Redesigning a nanobody against a thyroglobulin type-1 domain-containing protein

The target is a thyroglobulin type-1 domain-containing protein from Pseudomonadota.

Target sequence: MKNLVLGMLLMPCLLWASDPQLSEQFITESIIQESIANYPRKCPCPYNLASNGAKCGRRSAYTRQNGYAPLCYSKDVTPAMIQGWKKRHLTNKPIQ

Starting nanobody, numbered sequentially like the target: EVQLVESGGGLVQPGGSLRLSCAASGRTFGLYAMAWFRQAPGQEREFVAGIVGPTDRTLYADSVRGRFTNSRDNSKNTLYLQMNSLRAEDTAVYYCAAVSDPNRYRINNPNVYDYWGQGTLVTVSS

Modelled complex:
């Protein structure tokens, strides 16, 4: 729905497909944050902070490439990933 | 629906080189990652090298880093493993593996992979 609304009815929930809040950039950032959150230690990505407060940099899993491949940048995200995210988050919602 | 066929194994002396190939066929369009694993007798299947995502990021086990190079043909249906400076400990059956699920980041875990070839034997012996 579109303009959800108020009360219990609505927030401006995500409008389907045409909503700027559902932009591919938003989805891409969400996918990257899910990958970061699923990494079991500190330092999945170069820009994350290590325990001593310094940027992880070359010590990150992303840079070391020793068997883990976390997603850190938009270039790591494929159209198939975006499509999969939409299926997990948008299926079965009423649209019109 | 994806078939993987490895080739290029054989007998080689220590210090020698081999190039393995993995030809992928079928519905390869959606593959996210491909990798090489190896298994020596009495050992668990061990990650060797992977290639991931749209930018072809390469990953290596520490035991092969600097000696092995993973690459993919521009036609994108064939994965290669160039193995240099081979040692007796590299003797194993080498398997090609692939997966289409883009949410899998543990590329060194064999349980992540949906498709496997039948393997090619590499023997490093004097």
């Amino acid at each position: 729905m579109k303009n959800l609304v108020l009360g219990m009815l609505l927030m401006p929930c995500l409008l389907w497909a045409s909503d700027p809040q559902l932009s591919e950039q938003f989805i891409t950032e969400s996918i990257i944050q899910e990958s970061i959150a699923n990494y079991p230690r500190k330092c999945p990505c170069p820009y994350n902070l290590a325990s001593n407060g310094a940027k992880c940099g070359r010590r990150s899993a992303y840079t070391r490439q020793n068997g883990y491949a976390p997603l850190c940048y938009s270039k790591d995200v494929t159209p198939a990933m975006i499509q999969g995210w939409k299926k997990r988050h948008l299926t079965n919602k009423p649209i019109q | 629906e994806v078939q993987l066929v490895e080739s290029g194994g054989g007998l080689v002396q220590p210090g020698g080189s081999l190039r393995l190939s993995c030809a992928a066929s079928g519905r390869t369009f959606g593959l996210y990652a491909m990798a090489w694993f190896r298994q020596a007798p009495g050992q668990e299947r061990e990650f060797v090298a992977g290639i991931v995502g749209p930018t072809d990021r390469t990953l290596y086990a520490d035991s092969v880093r600097g000696r092995f190079t993973n690459s993919r043909d521009n036609s994108k249906n064939t994965l290669y493993l160039q193995m240099n400076s081979l040692r007796a400990e590299d003797t194993a059956v080498y398997y090609c593996a692939a997966v289409s699920d883009p949410n899998r980041y543990r590329i060194n875990n064999p349980n992540v992979y949906d498709y496997w070839g039948q393997g090619t034997l590499v023997t490093v012996s004097s």

Every structure here is computed, and every verdict on binding comes from a predicted interface score rather than a measurement.

The first step makes two substitutions in the nanobody's CDR3 loop, R106Q and I107A. Arg106 rests against the target's Tyr68, while Ile107 forms a backbone-to-backbone hydrogen bond with the target's Gly67. The variant is inferior to the starting design by the score, and it has no reliable bound pose. Alanine can make the same backbone bond, so any harm at 107 would presumably come from lost bulk, but the two changes cannot be separated here.

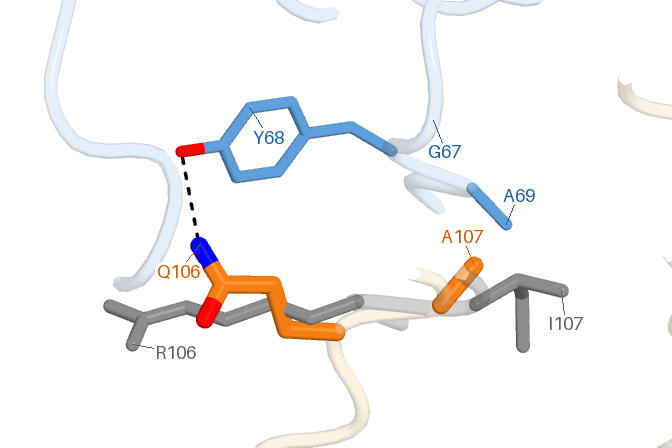
R106Q and I107A beside the target's Gly67, Tyr68 and Ala69, with old side chains in gray, new ones in orange and target residues in blue. Dashes in these pictures mark polar contacts in a single prediction; the text goes by what most predictions agree on, which may be fewer bonds.

Next comes R57N, in CDR2. The nanobody's Arg57 lies against the target's Tyr62 and Ala69 and hydrogen bonds to the backbone of Pro70. The modelled interface deteriorates, leaving the binder's position uncertain. Asparagine can donate hydrogen bonds too, but it is uncharged and probably too short to span the same distance.

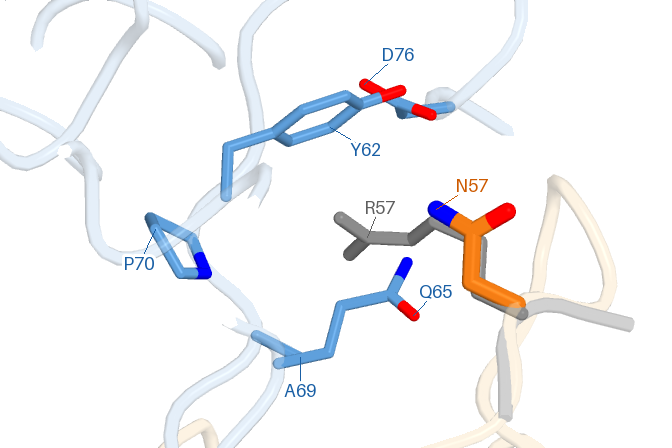
R57N laid onto the earlier pose, near the target's Tyr62, Ala69, Pro70 and Asp76.

The third step pairs V52I with R57L. Both original residues touch the target's Ala69, and Arg57 also reaches Tyr62 and Pro70. By the score, this design is inferior, with no dependable placement on the target. Leucine offers a greasy surface but no side-chain hydrogen bond, and isoleucine could crowd Ala69. Either might be responsible.

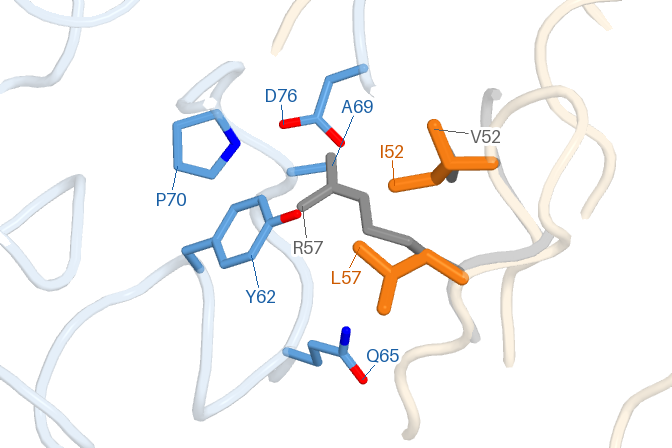
V52I and R57L laid onto the earlier pose, around the target's Tyr62, Ala69 and Pro70.

N108Q lengthens a CDR3 side chain by one carbon. The nanobody's Asn108 sits against the target's Gly67, and their backbones share a hydrogen bond. The modelled interface deteriorates, and no convincing complex emerges. Glutamine keeps both the amide and the backbone groups, so the contacts give no clear explanation.

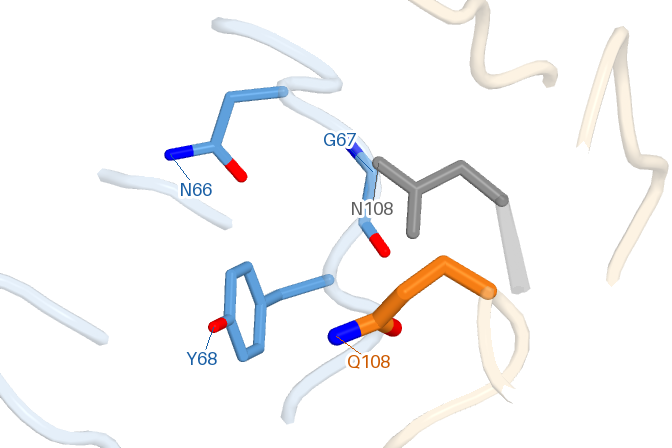
N108Q next to the target's Asn66, Gly67 and Tyr68.

V52S and Y105F then alter both loops, still on the starting design. Each original residue meets the target's Ala69, Val52 through packing and Tyr105 through a backbone hydrogen bond. The pair proves inferior by the score, and its pose is unresolved. Serine gives up nonpolar surface while phenylalanine removes a hydroxyl, and this step cannot say which matters.

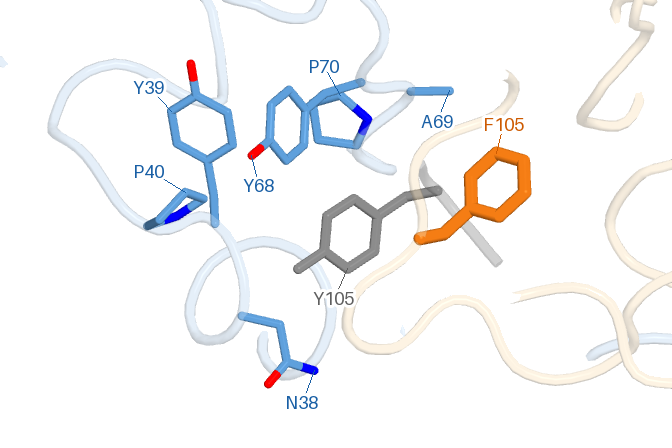
Y105F near the target's Asn38, Tyr39, Ala69 and Pro70.

The sixth step combines Y105L with N108W. The nanobody's Tyr105 is bonded through its backbone to the target's Ala69, and Asn108 both touches and bonds to Gly67. The modelled interface improves greatly, and this design becomes the running best.

Both backbone bonds survive. Leu105 now nestles against the target's Ser35, Asn38 and Tyr39, and Trp108 covers Tyr68 as well as Gly67. Elsewhere, the nanobody's Asn103 gains a hydrogen bond to the target's Asn38, and its framework residues Tyr60 and Arg65 make new ones to the target's Gln65. A compact nonpolar side chain may fit at the end of the target's helix more easily than a tyrosine ring, while tryptophan offers a broad face to the exposed backbone of a glycine. The credit belongs to the pair, since neither is tested alone.

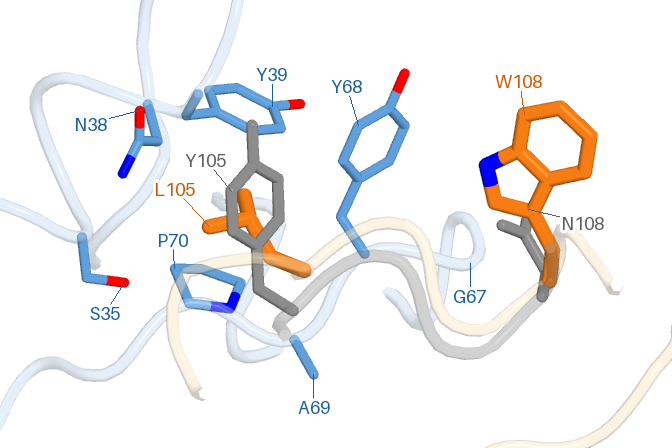
Y105L and N108W with the target's Ser35, Asn38, Tyr39, Gly67, Tyr68 and Ala69.

On this new background come R57W and I107F. The nanobody's Arg57 now touches the target's Tyr62, hydrogen bonds to the backbones of Ala69 and Pro70, and forms a salt bridge with Asp76. Ile107 keeps its backbone bond to the target's Gly67 and leans on Ala69. The result is far inferior by the score, without a trustworthy pose. Tryptophan cannot supply the salt bridge, and either ring might be too bulky for its place.

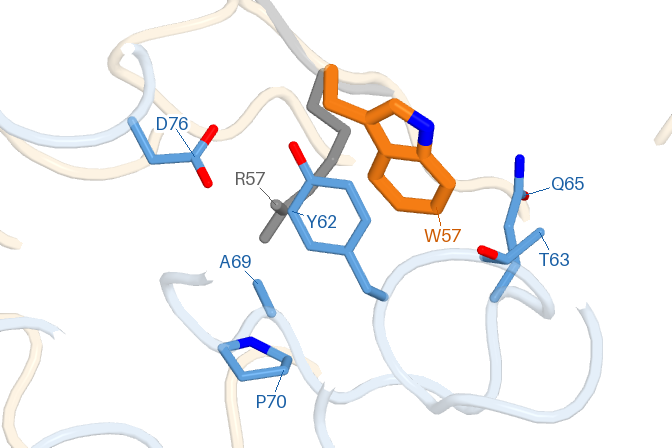
R57W laid onto the earlier pose, among the target's Tyr62, Ala69, Pro70 and Asp76.

R57V and I107S put smaller residues at the same positions, replacing the arginine that reaches the target's Asp76 and the isoleucine that rests on its Ala69. The modelled interface deteriorates sharply, and the binder finds no definite position. Valine lacks the reach and charge of arginine, and serine has little nonpolar surface to offer, so both are plausible causes.

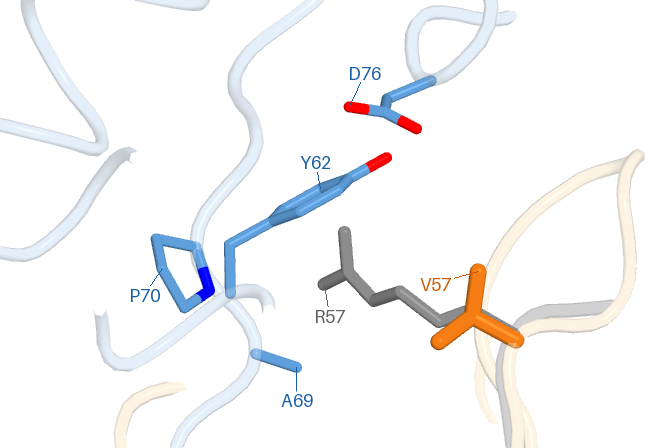
R57V laid onto the earlier pose, facing the target's Tyr62, Ala69, Pro70 and Asp76.

I107V removes just one carbon from the nanobody's Ile107, which contacts the target's Gly67 and Ala69. By the score, the variant is far inferior to the running best, and its docking is uncertain. Valine retains the branching and can make the same backbone bond, which suggests that the full length of isoleucine matters for packing on Ala69 or for shaping CDR3.

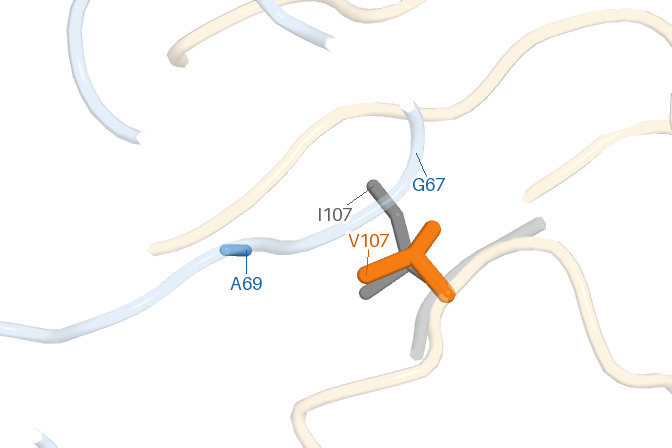
I107V beside the target's Gly67 and Ala69.

The tenth step is R57K, exchanging one positive residue for another where the nanobody meets the target's Tyr62, Ala69, Pro70 and Asp76. The modelled interface deteriorates severely, with no credible pose. Charge alone is evidently not enough. Arginine's flat guanidinium group can lie against a ring and donate hydrogen bonds across a wide span, which lysine's small amino tip probably cannot reproduce.

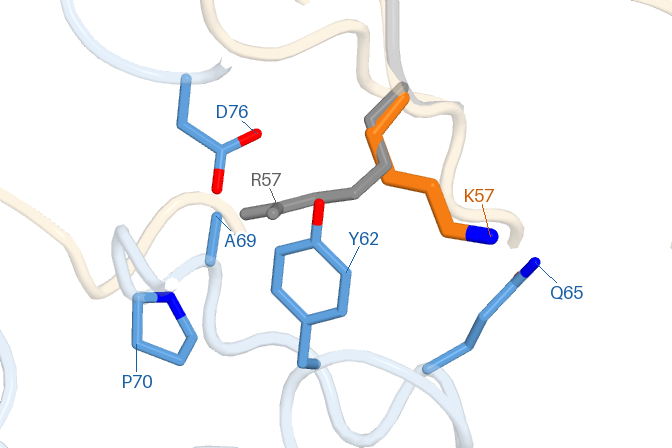
R57K laid onto the earlier pose, near the target's Tyr62, Ala69, Pro70 and Asp76.

L59G removes the side chain of the nanobody's Leu59, which lies across the target's Gln65 and Gly67. This design is far inferior by the score and cannot be placed with any assurance. Glycine likely leaves a gap against the target's loop, and it may also loosen the nanobody's own strand.

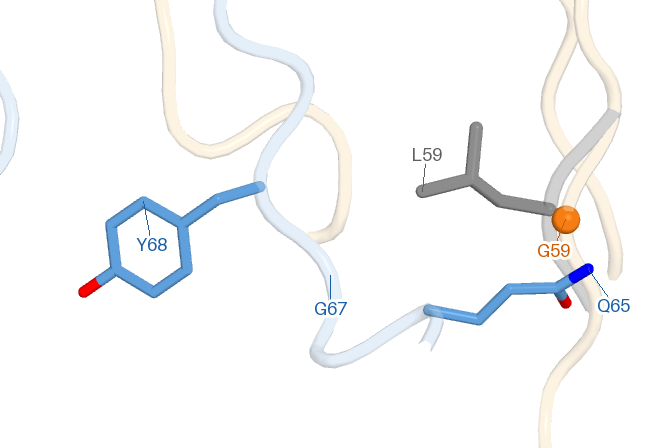
L59G laid onto the earlier pose, opposite the target's Gln65, Gly67 and Tyr68.

With N103Y, the change falls on a CDR3 residue that touches the target's Glu34 and hydrogen bonds to Asn38. The modelled interface deteriorates by a wide margin. Yet Tyr103 looks well connected: it packs against the target's Ile31, Glu34, Ser35 and Arg88, and hydrogen bonds to Glu34 and Arg88. The bond to Asn38 is gone, however, as is one between the nanobody's Tyr60 backbone and the target's Gln65. Perhaps the larger ring shifts the binder, and its new contacts do not repay those losses.

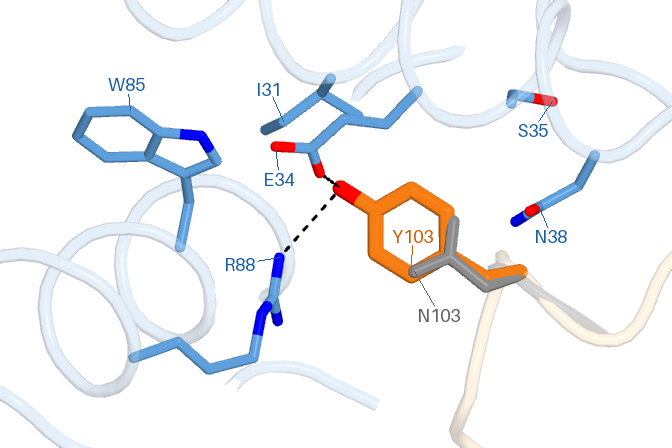
N103Y with the target's Ile31, Glu34, Ser35, Asn38 and Arg88.

The thirteenth step makes R106Q by itself, at the nanobody position that rests against the target's Tyr68. The variant is superior by the score and takes over as the running best, with Leu105 and Trp108 retained. Gln106 still packs on Tyr68, so that contact apparently needs no positive charge. The nanobody's Arg57 also gains a hydrogen bond to the backbone of the target's Tyr62, though the contacts do not clearly explain the gain. In hindsight, I107A is the likelier liability in the first step, although the background was different then.

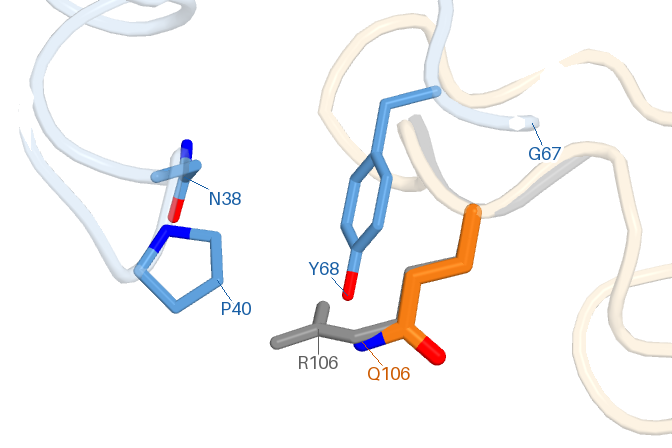
R106Q near the target's Asn38, Pro40, Gly67 and Tyr68.

R57Y follows. In the running best, the nanobody's Arg57 touches the target's Tyr62 and hydrogen bonds to the backbones of Ala61 and Tyr62. The modelled interface deteriorates greatly, and the binder adopts a different pose. Tyr57 ends up against the target's Ile32, Gln33, Ile36 and Tyr47, with a hydrogen bond to the backbone of Glu29. These contacts belong to another binding arrangement, and the move suggests that arginine helps to favor the original one.

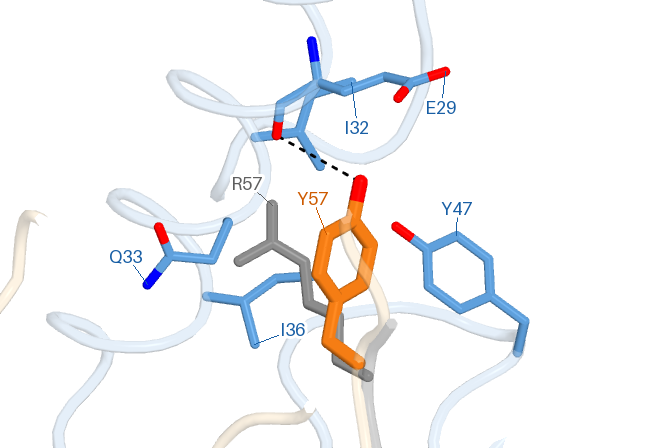
R57Y with the old binder laid onto the new pose, beside the target's Glu29, Ile32, Gln33, Ile36 and Tyr47.

The next step joins R57K to L105Y. Arg57 engages the target's Ala61 and Tyr62, while Leu105 packs against its Ser35, Asn38, Tyr39 and Pro70 and shares a backbone bond with Ala69. The combination is far inferior by the score, and no firm pose appears. Lysine was already costly on its own, so this says little about restoring tyrosine at 105.

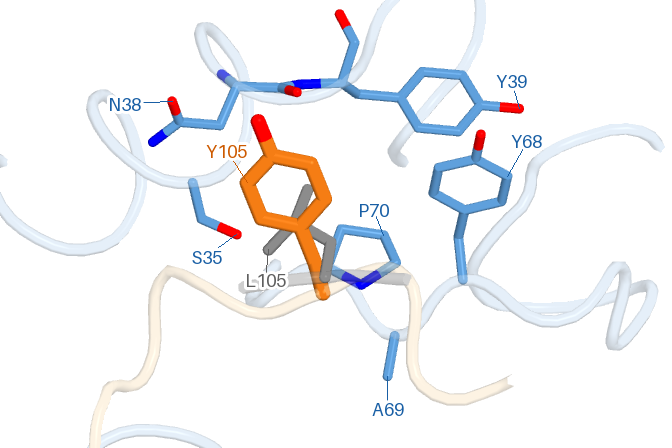
L105Y laid onto the earlier pose, near the target's Ser35, Asn38, Tyr39, Ala69 and Pro70.

L59A shortens the nanobody's Leu59, currently in contact with the target's Gly67, to a methyl group. The modelled interface deteriorates steeply. Ala59 touches the target's Gln65 instead, and the nanobody's Ile107 now packs on Gly67. Meanwhile, hydrogen bonds disappear between the nanobody's Arg57 and the target's Tyr62, and between its Arg65 and the target's Gln65. Taken with the glycine result, this implies that leucine's bulk helps hold its neighbors in position.

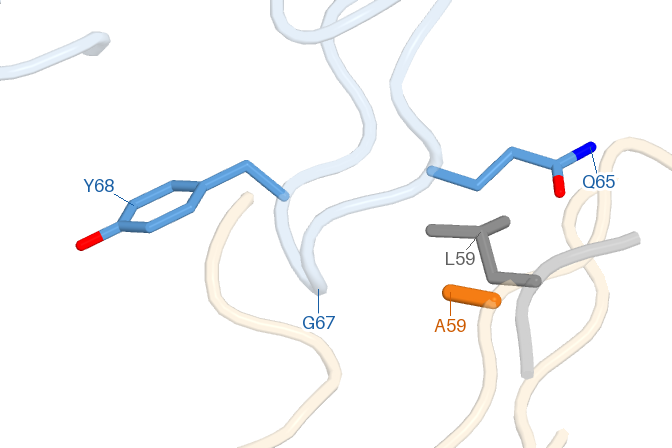
L59A opposite the target's Gln65, Gly67 and Tyr68.

N103I replaces the nanobody's Asn103, which both touches and hydrogen bonds to the target's Asn38. By the score, it is far inferior, and the complex is poorly defined. Isoleucine is similar in size but has no polar group in its side chain. As with tyrosine, losing the small amide that pairs with Asn38 is a likely cause.

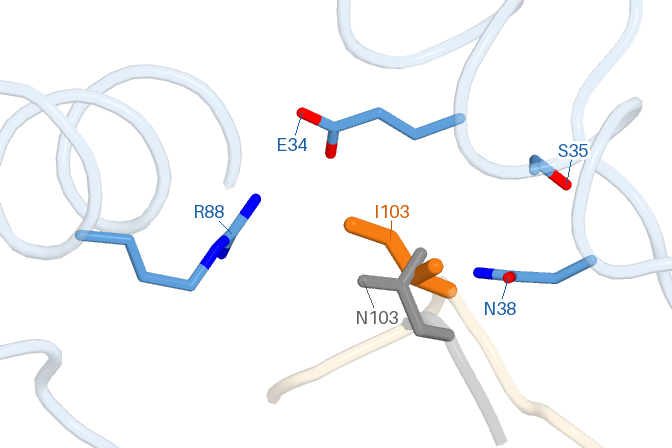
N103I near the target's Glu34, Ser35, Asn38 and Arg88.

R57F and P102W introduce a ring into each loop. The nanobody's Arg57 bonds to the target's Ala61 and Tyr62, and its Pro102 rests on the target's Met81. The modelled interface deteriorates heavily, with no settled pose. Phenylalanine cannot make arginine's hydrogen bonds, while tryptophan adds bulk and removes proline's restraint on CDR3. Their separate effects are unknown.

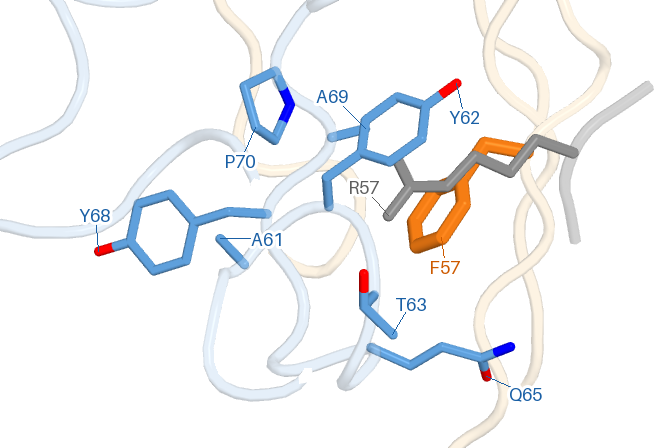
R57F laid onto the earlier pose, by the target's Ala61, Tyr62, Ala69 and Pro70.

L105I moves a branch in the side chain without changing its size. The nanobody's Leu105 touches the target's Ser35, Asn38, Tyr39 and Pro70, with a backbone bond to Ala69. The modelled interface improves, making this the running best.

Ile105 keeps that bond and the packing on Asn38, Tyr39 and Pro70, while trading Ser35 for Tyr68 and Ala69. The nanobody's Leu59 regains contact with the target's Gln65, and the backbone of its Asn103 now bonds to the target's Asn38. Branching closer to the backbone probably lets the side chain fit more snugly against the target's loop.

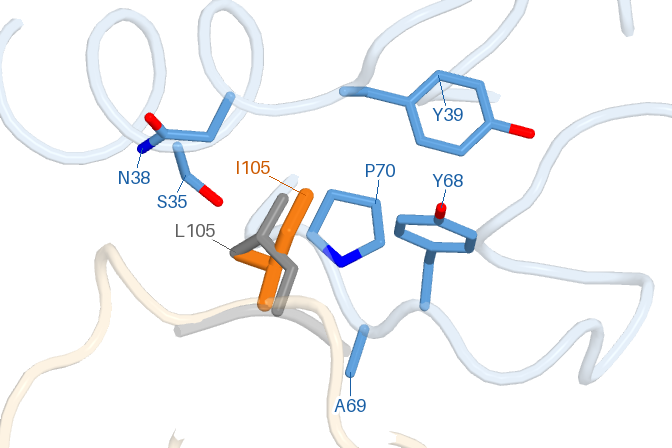
L105I among the target's Ser35, Asn38, Tyr39, Tyr68, Ala69 and Pro70.

That design is the best overall. It carries Y105I, R106Q and N108W relative to the start, is far superior by the score, and has a confidently predicted interface.

Final sequence: EVQLVESGGGLVQPGGSLRLSCAASGRTFGLYAMAWFRQAPGQEREFVAGIVGPTDRTLYADSVRGRFTNSRDNSKNTLYLQMNSLRAEDTAVYYCAAVSDPNRIQIWNPNVYDYWGQGTLVTVSS

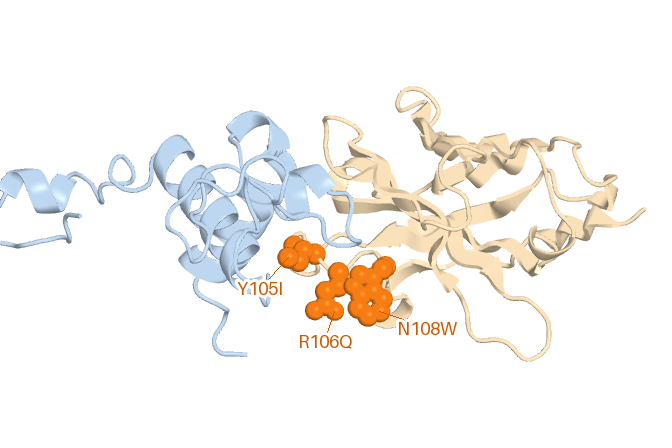
The whole final complex, with the target in pale blue, the nanobody in pale orange and the side chains that differ from the start as orange spheres.

For this target, the predictions favor a binder that follows the loop from Gly67 to Pro70, with backbone hydrogen bonds from binder positions 105, 107 and 108. At 105 they favor a branched nonpolar side chain, isoleucine above leucine, between that loop and the target's Asn38 and Tyr39. Glutamine is preferred to arginine at 106, against Tyr68, and a full isoleucine at 107, against Ala69. Tryptophan at 108 covers Gly67 and Tyr68, though its benefit is seen only alongside the change at 105.

Around this core, the predictions favor keeping the binder's Asn103 as a small polar partner for the target's Asn38, Leu59 as a bulky cover for Gln65 and Gly67, and Arg57 beside Tyr62. That arginine's polar partners vary between models, and it only packs on Tyr62 in the final one, but every variant replacing it fares worse. The binder's Val52 and Pro102, against the target's Ala69 and Met81, are changed only in pairs, so their needs are less certain. The changes to avoid, by these predictions, are shrinking 59 or 107, putting tyrosine or isoleucine at 103, lengthening 108 to glutamine, and assuming that lysine can stand in for arginine at 57.